The target was a PadR family transcriptional regulator.

Target sequence: MNETDDLTAGHLQELRRGTVVLACLLRLREPDYGYALLESLGANGIAVDANTLYPLLRRLEKQGLLTSEWNTDEARPRKFYRTSTAGDALARILTADWQSLDRALARFAETSGDATSGATTPGATTPVAQTAAPETSDTEDPTTEGDPR

Starting minibinder sequence: SFYKLLYKMAMKIPDGEFDFDMFNNDVDQLEKARKKVKSGGKPSLEDYKRVLELEKKVRSSEKEIVQKYLAQ

Structure prediction before any mutation:
């Protein structure tokens, strides 16, 4: 295992911490099941596991940020989630804050990266923000239909 | 059946008080683990331990459903 890849993966995890709440609230403006949300987040580069996502959905529901209805068409009932009015208001606040942070970071990147004025500190390197995944993504075959059991 | 009654109770628990998605996930994993023990070659000790672990988790969740239903 490459130690540089482990270091990069760890810092990517830290950078992405906390975005899952916003992603859930935004995505569930279109109502969906928890398992479908899990797949959708992964497909959009926000991979979380069930042990992280499902307790989060429970917490958001308890906080009134999501509402749910039961679907009983299958052998096992499932919850169908929707972002509530309060959840949508929070999502708008979080989105605005994200955009503000993005603009702030862009200003730092421009000052550091574009204005190289003959610096006398040759050892200083400016990290470039990279959003590419550090590993190839594995996509499960999407052809499996749910078996009602 | 038992699971039909259990799910009827579960659906009356107030929203956010019980993690149904995790419960359904655990039931699915238990079914898969049981099939692994019954099919294929010789089950390992780890295979049996996994079944027991999942059974304990699912039974704990079943008790929680009943307790929260009765607390209403």
């Amino acid at each position: 295992m490459n130690e540089t890849d482990d270091l990069t993966a760890g810092h990517l995890q830290e950078l992405r911490r906390g975005t899952v709440v916003l992603a859930c609230l935004l995505r569930l403006r279109e109502p969906d099941y928890g398992y479908a949300l899990l797949e959708s987040l992964g497909a959009n580069g926000i991979a979380v596991d069930a042990n992280t996502l499902y307790p989060l959905l429970r917490r958001l529901e308890k906080q009134g940020l999501l509402t749910s209805e039961w679907n009983t068409d299958e052998a096992r009932p499932r919850k169908f989630y929707r972002t509530s009015t309060a959840g949508d208001a929070l999502a708008r606040i979080l989105t605005a804050d994200w955009q503000s942070l993005d603009r702030a970071l862009a200003r730092f990147a421009e000052t550091s990266g574009d204005a190289t004025s003959g610096a006398t500190t040759p050892g200083a390197t400016t990290p470039v923000a990279q959003t590419a995944a550090p590993e190839t993504s594995d996509t499960e075959d999407p052809t499996t239909e749910g078996d009602p059991r | 059946s038992f699971y039909k009654l259990l799910y009827k109770m579960a659906m009356k628990i107030p929203d956010g008080e019980f993690d149904f998605d995790m419960f359904n996930n655990d039931v699915d994993q238990l079914e898969k683990a049981r099939k692994k023990v019954k099919s294929g070659g010789k089950p390992s000790l780890e295979d049996y331990k996994r079944v027991l672990e999942l059974e304990k988790k699912v039974r704990s969740s079943e008790k929680e459903i009943v307790q929260k239903y009765l607390a209403q």

All structures and binding outcomes described here were predicted by computation, and none was measured in a laboratory.

## Design 1: M11E and E17D

After M11E and E17D, the predicted interface was plausibly as stable as that of the starting binder, which remained the baseline. In binder helix 1, M11 had rested against target W70, T72 and P77, whereas E11 found no lasting partner. Position 17, in helix 2, had none before or after. The binder shifted, losing the salt bridge from its D15 to target K79 but gaining others, including one from its D21 to target R58, so gains may have offset losses.

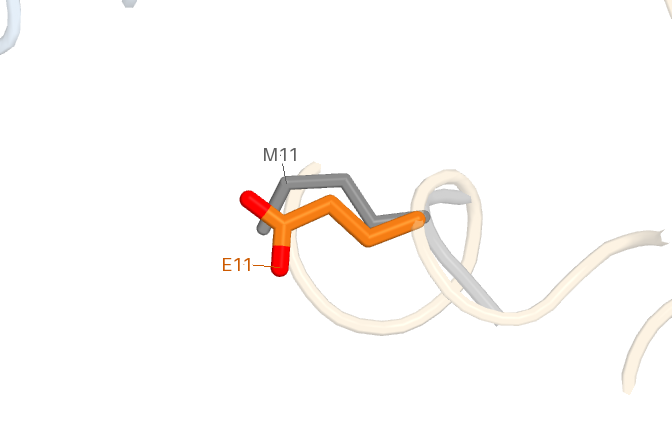
M11E is shown with the old binder laid onto the new pose, the old side chain gray and the new one orange; target residues, blue in other close-ups, are too distant to be drawn. The close-ups each come from a single predicted structure, whose polar contacts are dashed; the description keeps to bonds found in a majority of the models.

## Design 2: M11F

The replacement M11F left predicted binding about as it was, and was not kept. Although hydrophobic like methionine, phenylalanine did not maintain the contacts with target W70, T72 and P77. Those contacts therefore seemed to contribute little in the starting binder.

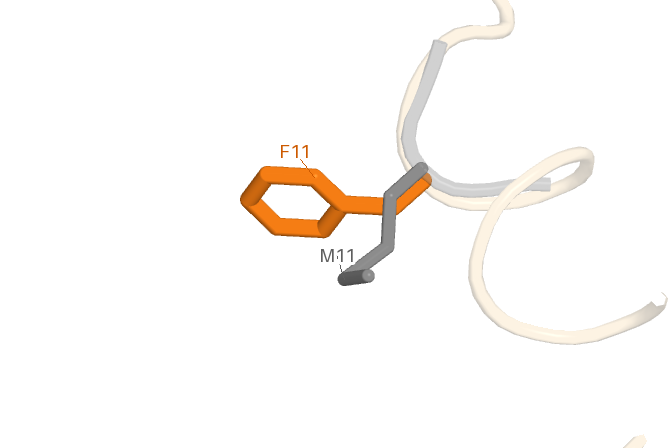
M11F is shown with the old binder laid onto the new pose and no target residue near enough to draw.

## Design 3: M22F

Under M22F, computed affinity went down. In binder helix 2, M22 had lain against target A50, N51 and Y54, but the variant could not be placed reliably on the target. A rigid ring may have fitted this surface less well than a flexible chain.

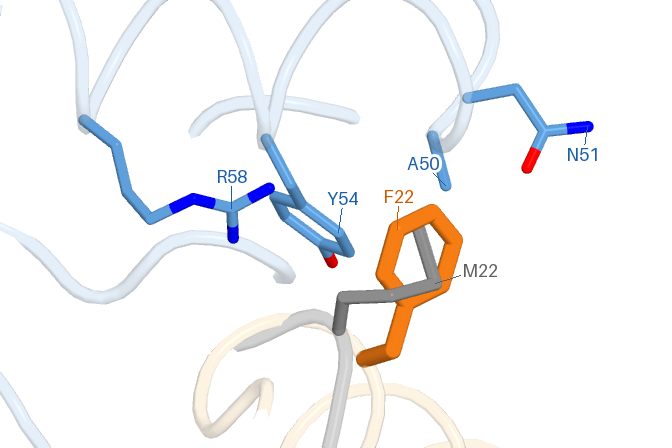
M22F is shown with target A50, N51, Y54 and R58.

## Design 4: N24Q

The N24Q variant was predicted to perform worse than the baseline. From binder helix 2, N24 had touched target R76 and hydrogen-bonded to the backbone of target P77. The variant's placement was uncertain, but glutamine's extra methylene could have carried the amide beyond the position that this bond required.

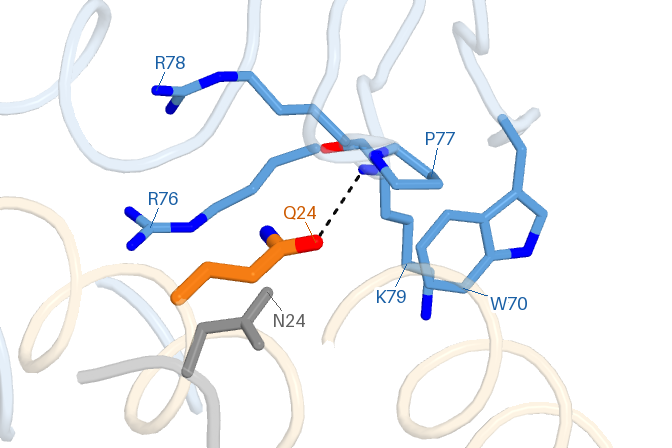
N24Q is shown with target W70, R76, P77, R78 and K79.

## Design 5: Y7F and N25F

When the binder took on Y7F and N25F, the result was a large improvement in predicted binding, and this design became the baseline. In helix 1, Y7 had contacted target R76 and P77, while F7, lacking the hydroxyl, settled against W70, T72 and P77. In helix 2, N25 had met target Y54, while F25 also reached L38 and A50. Binder M11 lost touch with target P77.

Both replacements put a nonpolar ring against largely nonpolar groups, which probably buried more hydrophobic surface. Because they came together, neither could be credited alone.

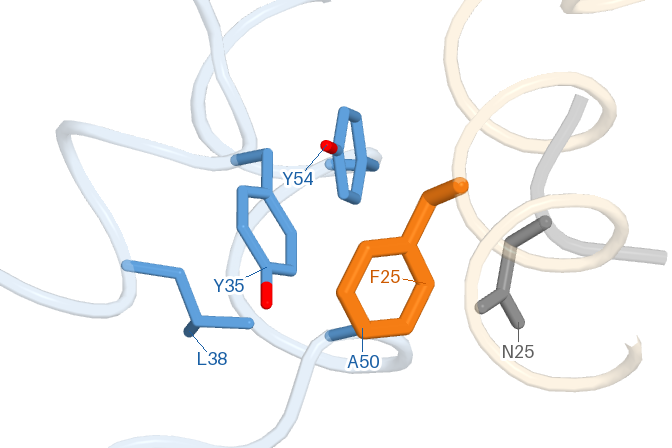
N25F is shown with target Y35, L38, A50 and Y54.

## Design 6: F20R

The modelled outcome of F20R, in helix 2, was a loss of target engagement relative to the new baseline. Arginine still lay against target W70, as phenylalanine had, although binder M11 no longer did. The tryptophan apparently preferred a neutral ring here to a flexible, charged chain, so keeping a contact did not guarantee keeping its value.

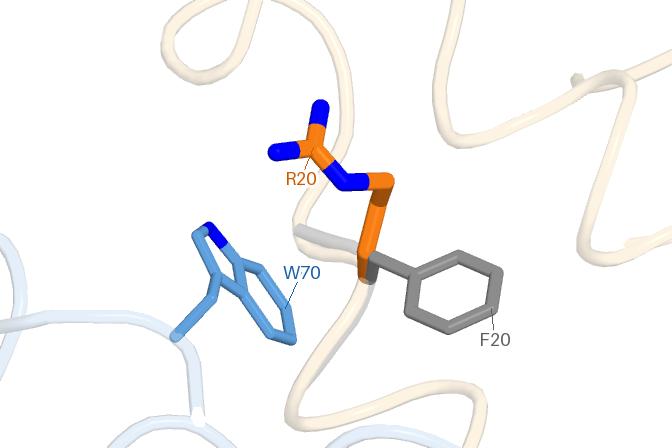
F20R is shown with target W70.

## Design 7: V27Q and K57M

After V27Q and K57M, the interface was predicted to be much less stable, with no dependable bound arrangement. In helix 2, V27 had leaned on target R76, and in helix 3, K57 had hydrogen-bonded to target N51. Glutamine is longer and more polar than valine, and methionine lacks lysine's amino group. Either change, or both, could have been responsible.

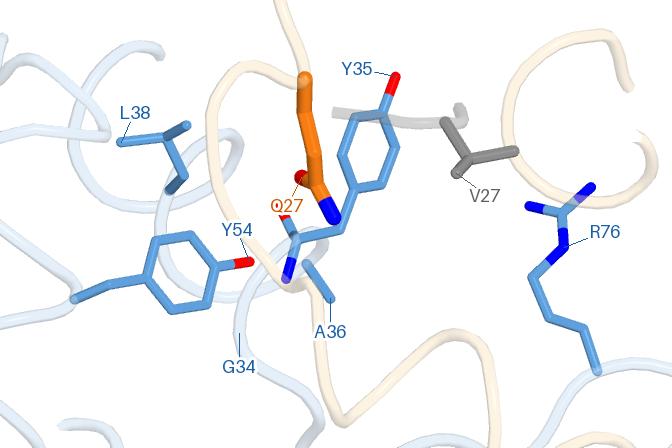
V27Q is shown with the variant laid onto the earlier design's pose, near target Y35, L38, Y54 and R76.

## Design 8: F7L

The replacement F7L weakened predicted binding. Whereas F7 had spanned target W70, T72 and P77, leucine reached only R76. The binder shifted, bringing its M11 and F20 against target P77, but this did not make up the difference. Hydrophobicity alone seemed insufficient at position 7, where a flat ring probably matched the tryptophan and proline better.

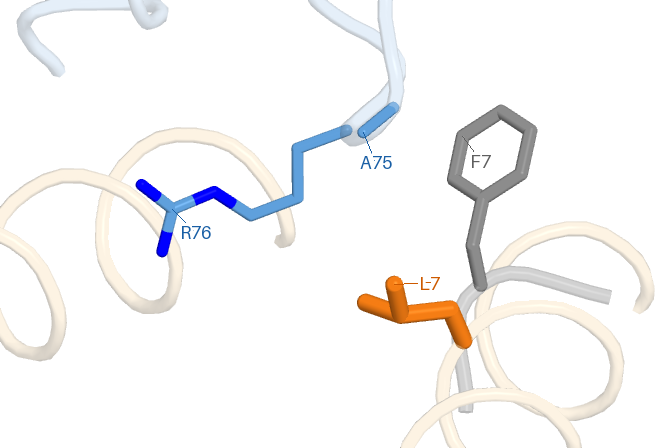
F7L is shown with target A75 and R76, the old binder laid onto the new pose.

## Design 9: D28L

Under D28L, expected affinity fell sharply, and no well-defined complex emerged. In binder helix 2, D28 had formed salt bridges with target R76 and R78. Leucine has a similarly branched shape but no charge, which suggested that pairing with these arginines was an important anchor.

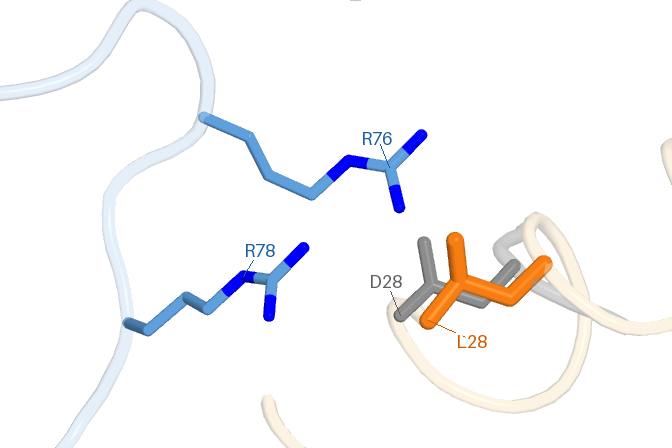
D28L is shown with target R76 and R78.

## Design 10: F25Q

The F25Q variant performed far worse than the baseline in the prediction, and its position on the target was unresolved. Binder F25 had covered target L38, A50 and Y54, a nonpolar patch that a polar amide would probably suit poorly. This single replacement supported an important role for the ring at position 25.

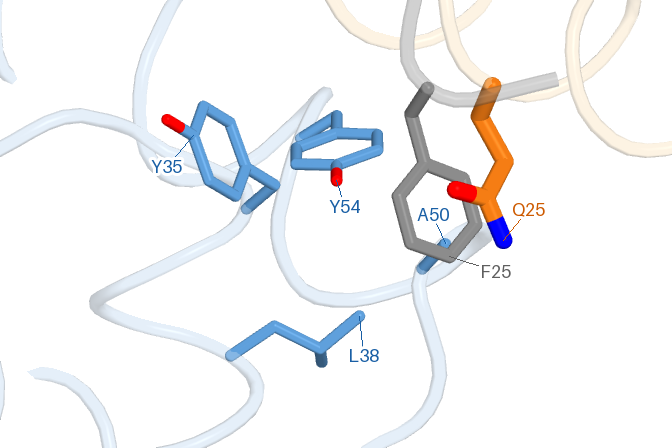
F25Q is shown with target Y35, L38, A50 and Y54.

## Design 11: D21E and F25N

Giving the binder D21E and F25N resulted in a large loss of predicted binding and no trustworthy placement. In helix 2, D21 had contacted target Y54, K79 and Y81, hydrogen-bonding to Y81 and the K79 backbone. The longer glutamate may have fitted poorly there, but restoring asparagine at position 25 also removed the ring from target L38, A50 and Y54. The two effects could not be separated.

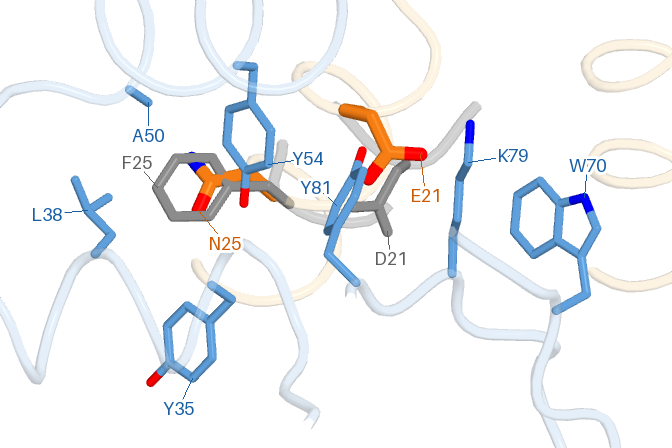
D21E and F25N are shown with target Y35, L38, A50, Y54, W70, K79 and Y81.

## Design 12: D15P

The computed outcome of D15P was essentially no change in engagement, and the baseline stood. In the baseline, this loop aspartate had no persistent contact with the target, and proline gained none. The loop appeared to tolerate both the lost charge and a more constrained backbone.

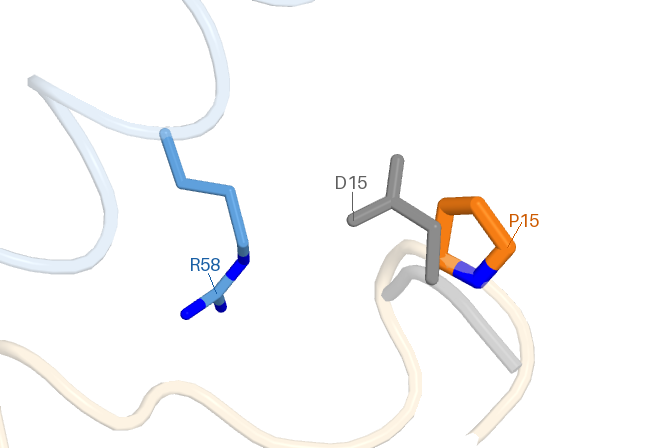
D15P is shown with target R58.

## Design 13: M11Y

After M11Y, the modelled interface was plausibly less stable. Binder M11 had touched target W70, while tyrosine made no sustained contact. However, glutamate and phenylalanine had given up that contact without penalty in the starting binder. The changed background may have mattered, but the contacts alone did not explain the result.

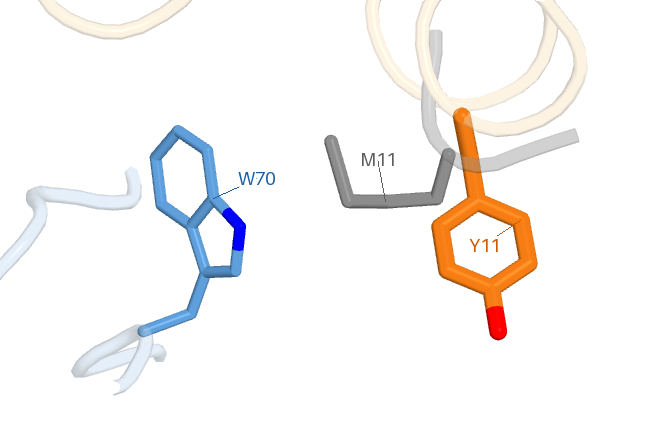
M11Y is shown with target W70.

## Design 14: Q29F

The replacement Q29F greatly weakened predicted binding. In binder helix 2, Q29 had no consistent partner on the target, and the variant gave no reliable complex to inspect, so the contacts offered no explanation. A position without contacts was thus not necessarily free to change.

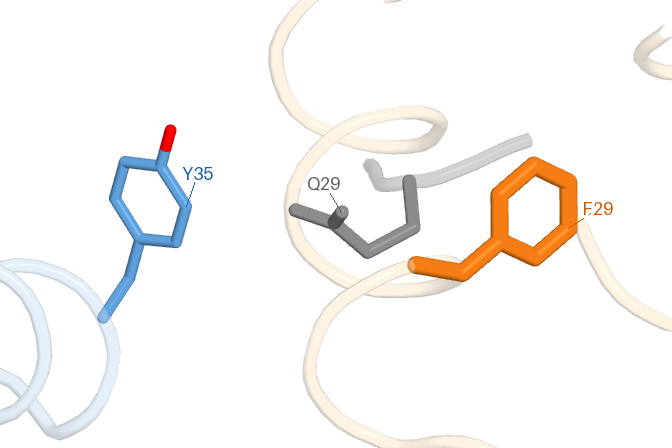
Q29F is shown with target Y35, the variant laid onto the earlier design's pose.

## Design 15: K57Q

Under K57Q, predicted affinity held roughly steady, and the replacement was not carried forward. The hydrogen bond from helix 3 to target N51 disappeared, while binder D21 gained contact with target W70. The bond seemed dispensable, which pointed toward V27Q as the cause of the loss in design 7, although methionine at position 57 was never tested alone.

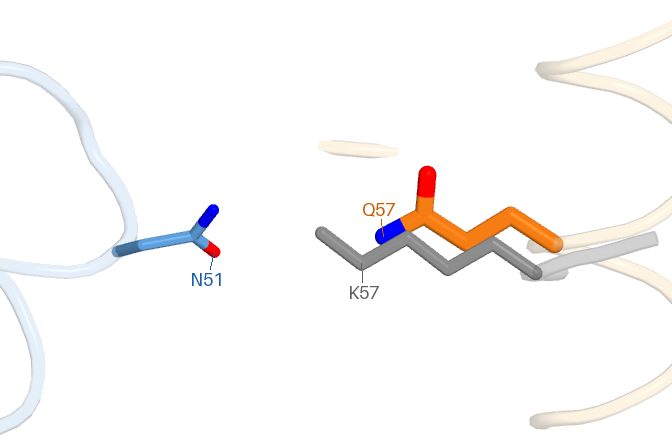
K57Q is shown with target N51.

## Design 16: D21V

The D21V variant was predicted to perform far better than the baseline, and replaced it. Valine gave up aspartate's hydrogen bonds to target Y81 and the K79 backbone, stayed against Y54 and K79, and added W70. Elsewhere, binder E17 met target W70 and formed a salt bridge with K79, and binder Y3 reached target A75. Binder M11 and M22 parted from target W70 and N51, respectively.

Burying a carboxylate requires stripping away its water, a cost that the hydrogen bonds may not have repaid. A compact nonpolar side chain probably suited these aromatic surroundings better.

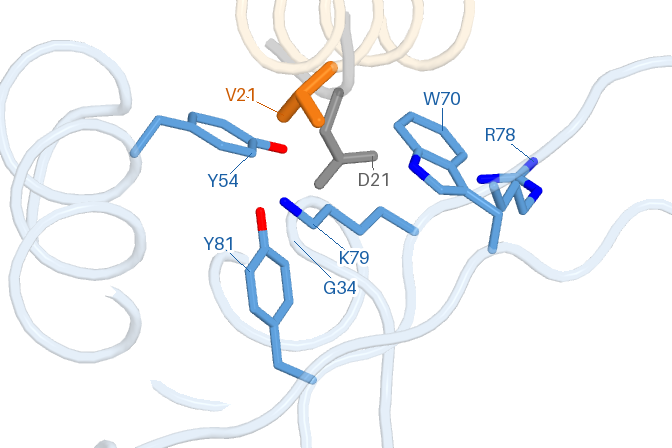
D21V is shown with target G34, Y54, W70, R78, K79 and Y81.

## The final binder

Design 16 was the best overall. It carried Y7F, D21V and N25F, had a confidently modelled interface, and was predicted to bind far better than the starting binder.

Final sequence: SFYKLLFKMAMKIPDGEFDFVMFNFDVDQLEKARKKVKSGGKPSLEDYKRVLELEKKVRSSEKEIVQKYLAQ

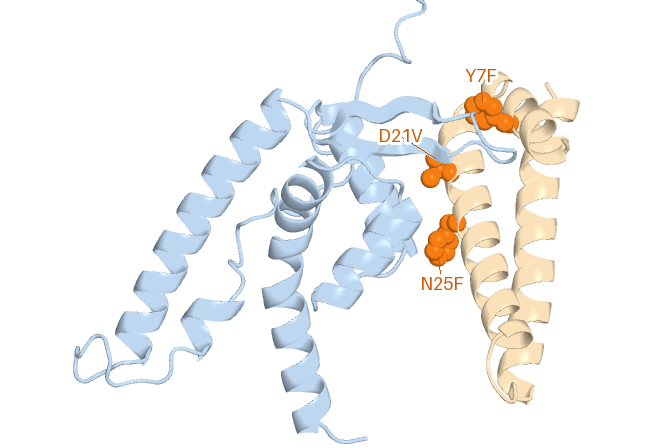
The final complex is shown with the target pale blue, the binder pale orange and the side chains that differ from the start as orange spheres.

## What the predictions favored

The predictions favored a nonpolar face on binder helix 2, supported by helix 1. Phenylalanines at positions 7 and 20 suited target W70 and P77, and valine at 21 fitted among target Y54, W70 and K79. Phenylalanine at 25 finished against target Y35, A50 and Y54, with a flexible methionine at 22 also meeting Y54. Binder F18 lay against target Y54, P55 and R58 but was never varied.

Around this face, they favored polar groups matched to the target's arginines and backbone. Binder D28 paired with target R76 and R78, while the short amide of binder N24 bonded to R76 and the P77 backbone. Binder V27 also rested on R76, though the evidence for keeping it was indirect. Further salt bridges joined binder D15, E17, E31 and K32 to target R58, K79, R76 and E39, respectively, but their individual value was not established.

The replacements at binder positions 11 and 15, and glutamine at 57, offered no predicted gain. The choices to avoid, according to the predictions, were leucine at 7, tyrosine at 11, arginine at 20, aspartate at 21, phenylalanine at 22 or 29, a longer amide at 24, a polar amide at 25, and a nonpolar side chain in place of the acid at 28.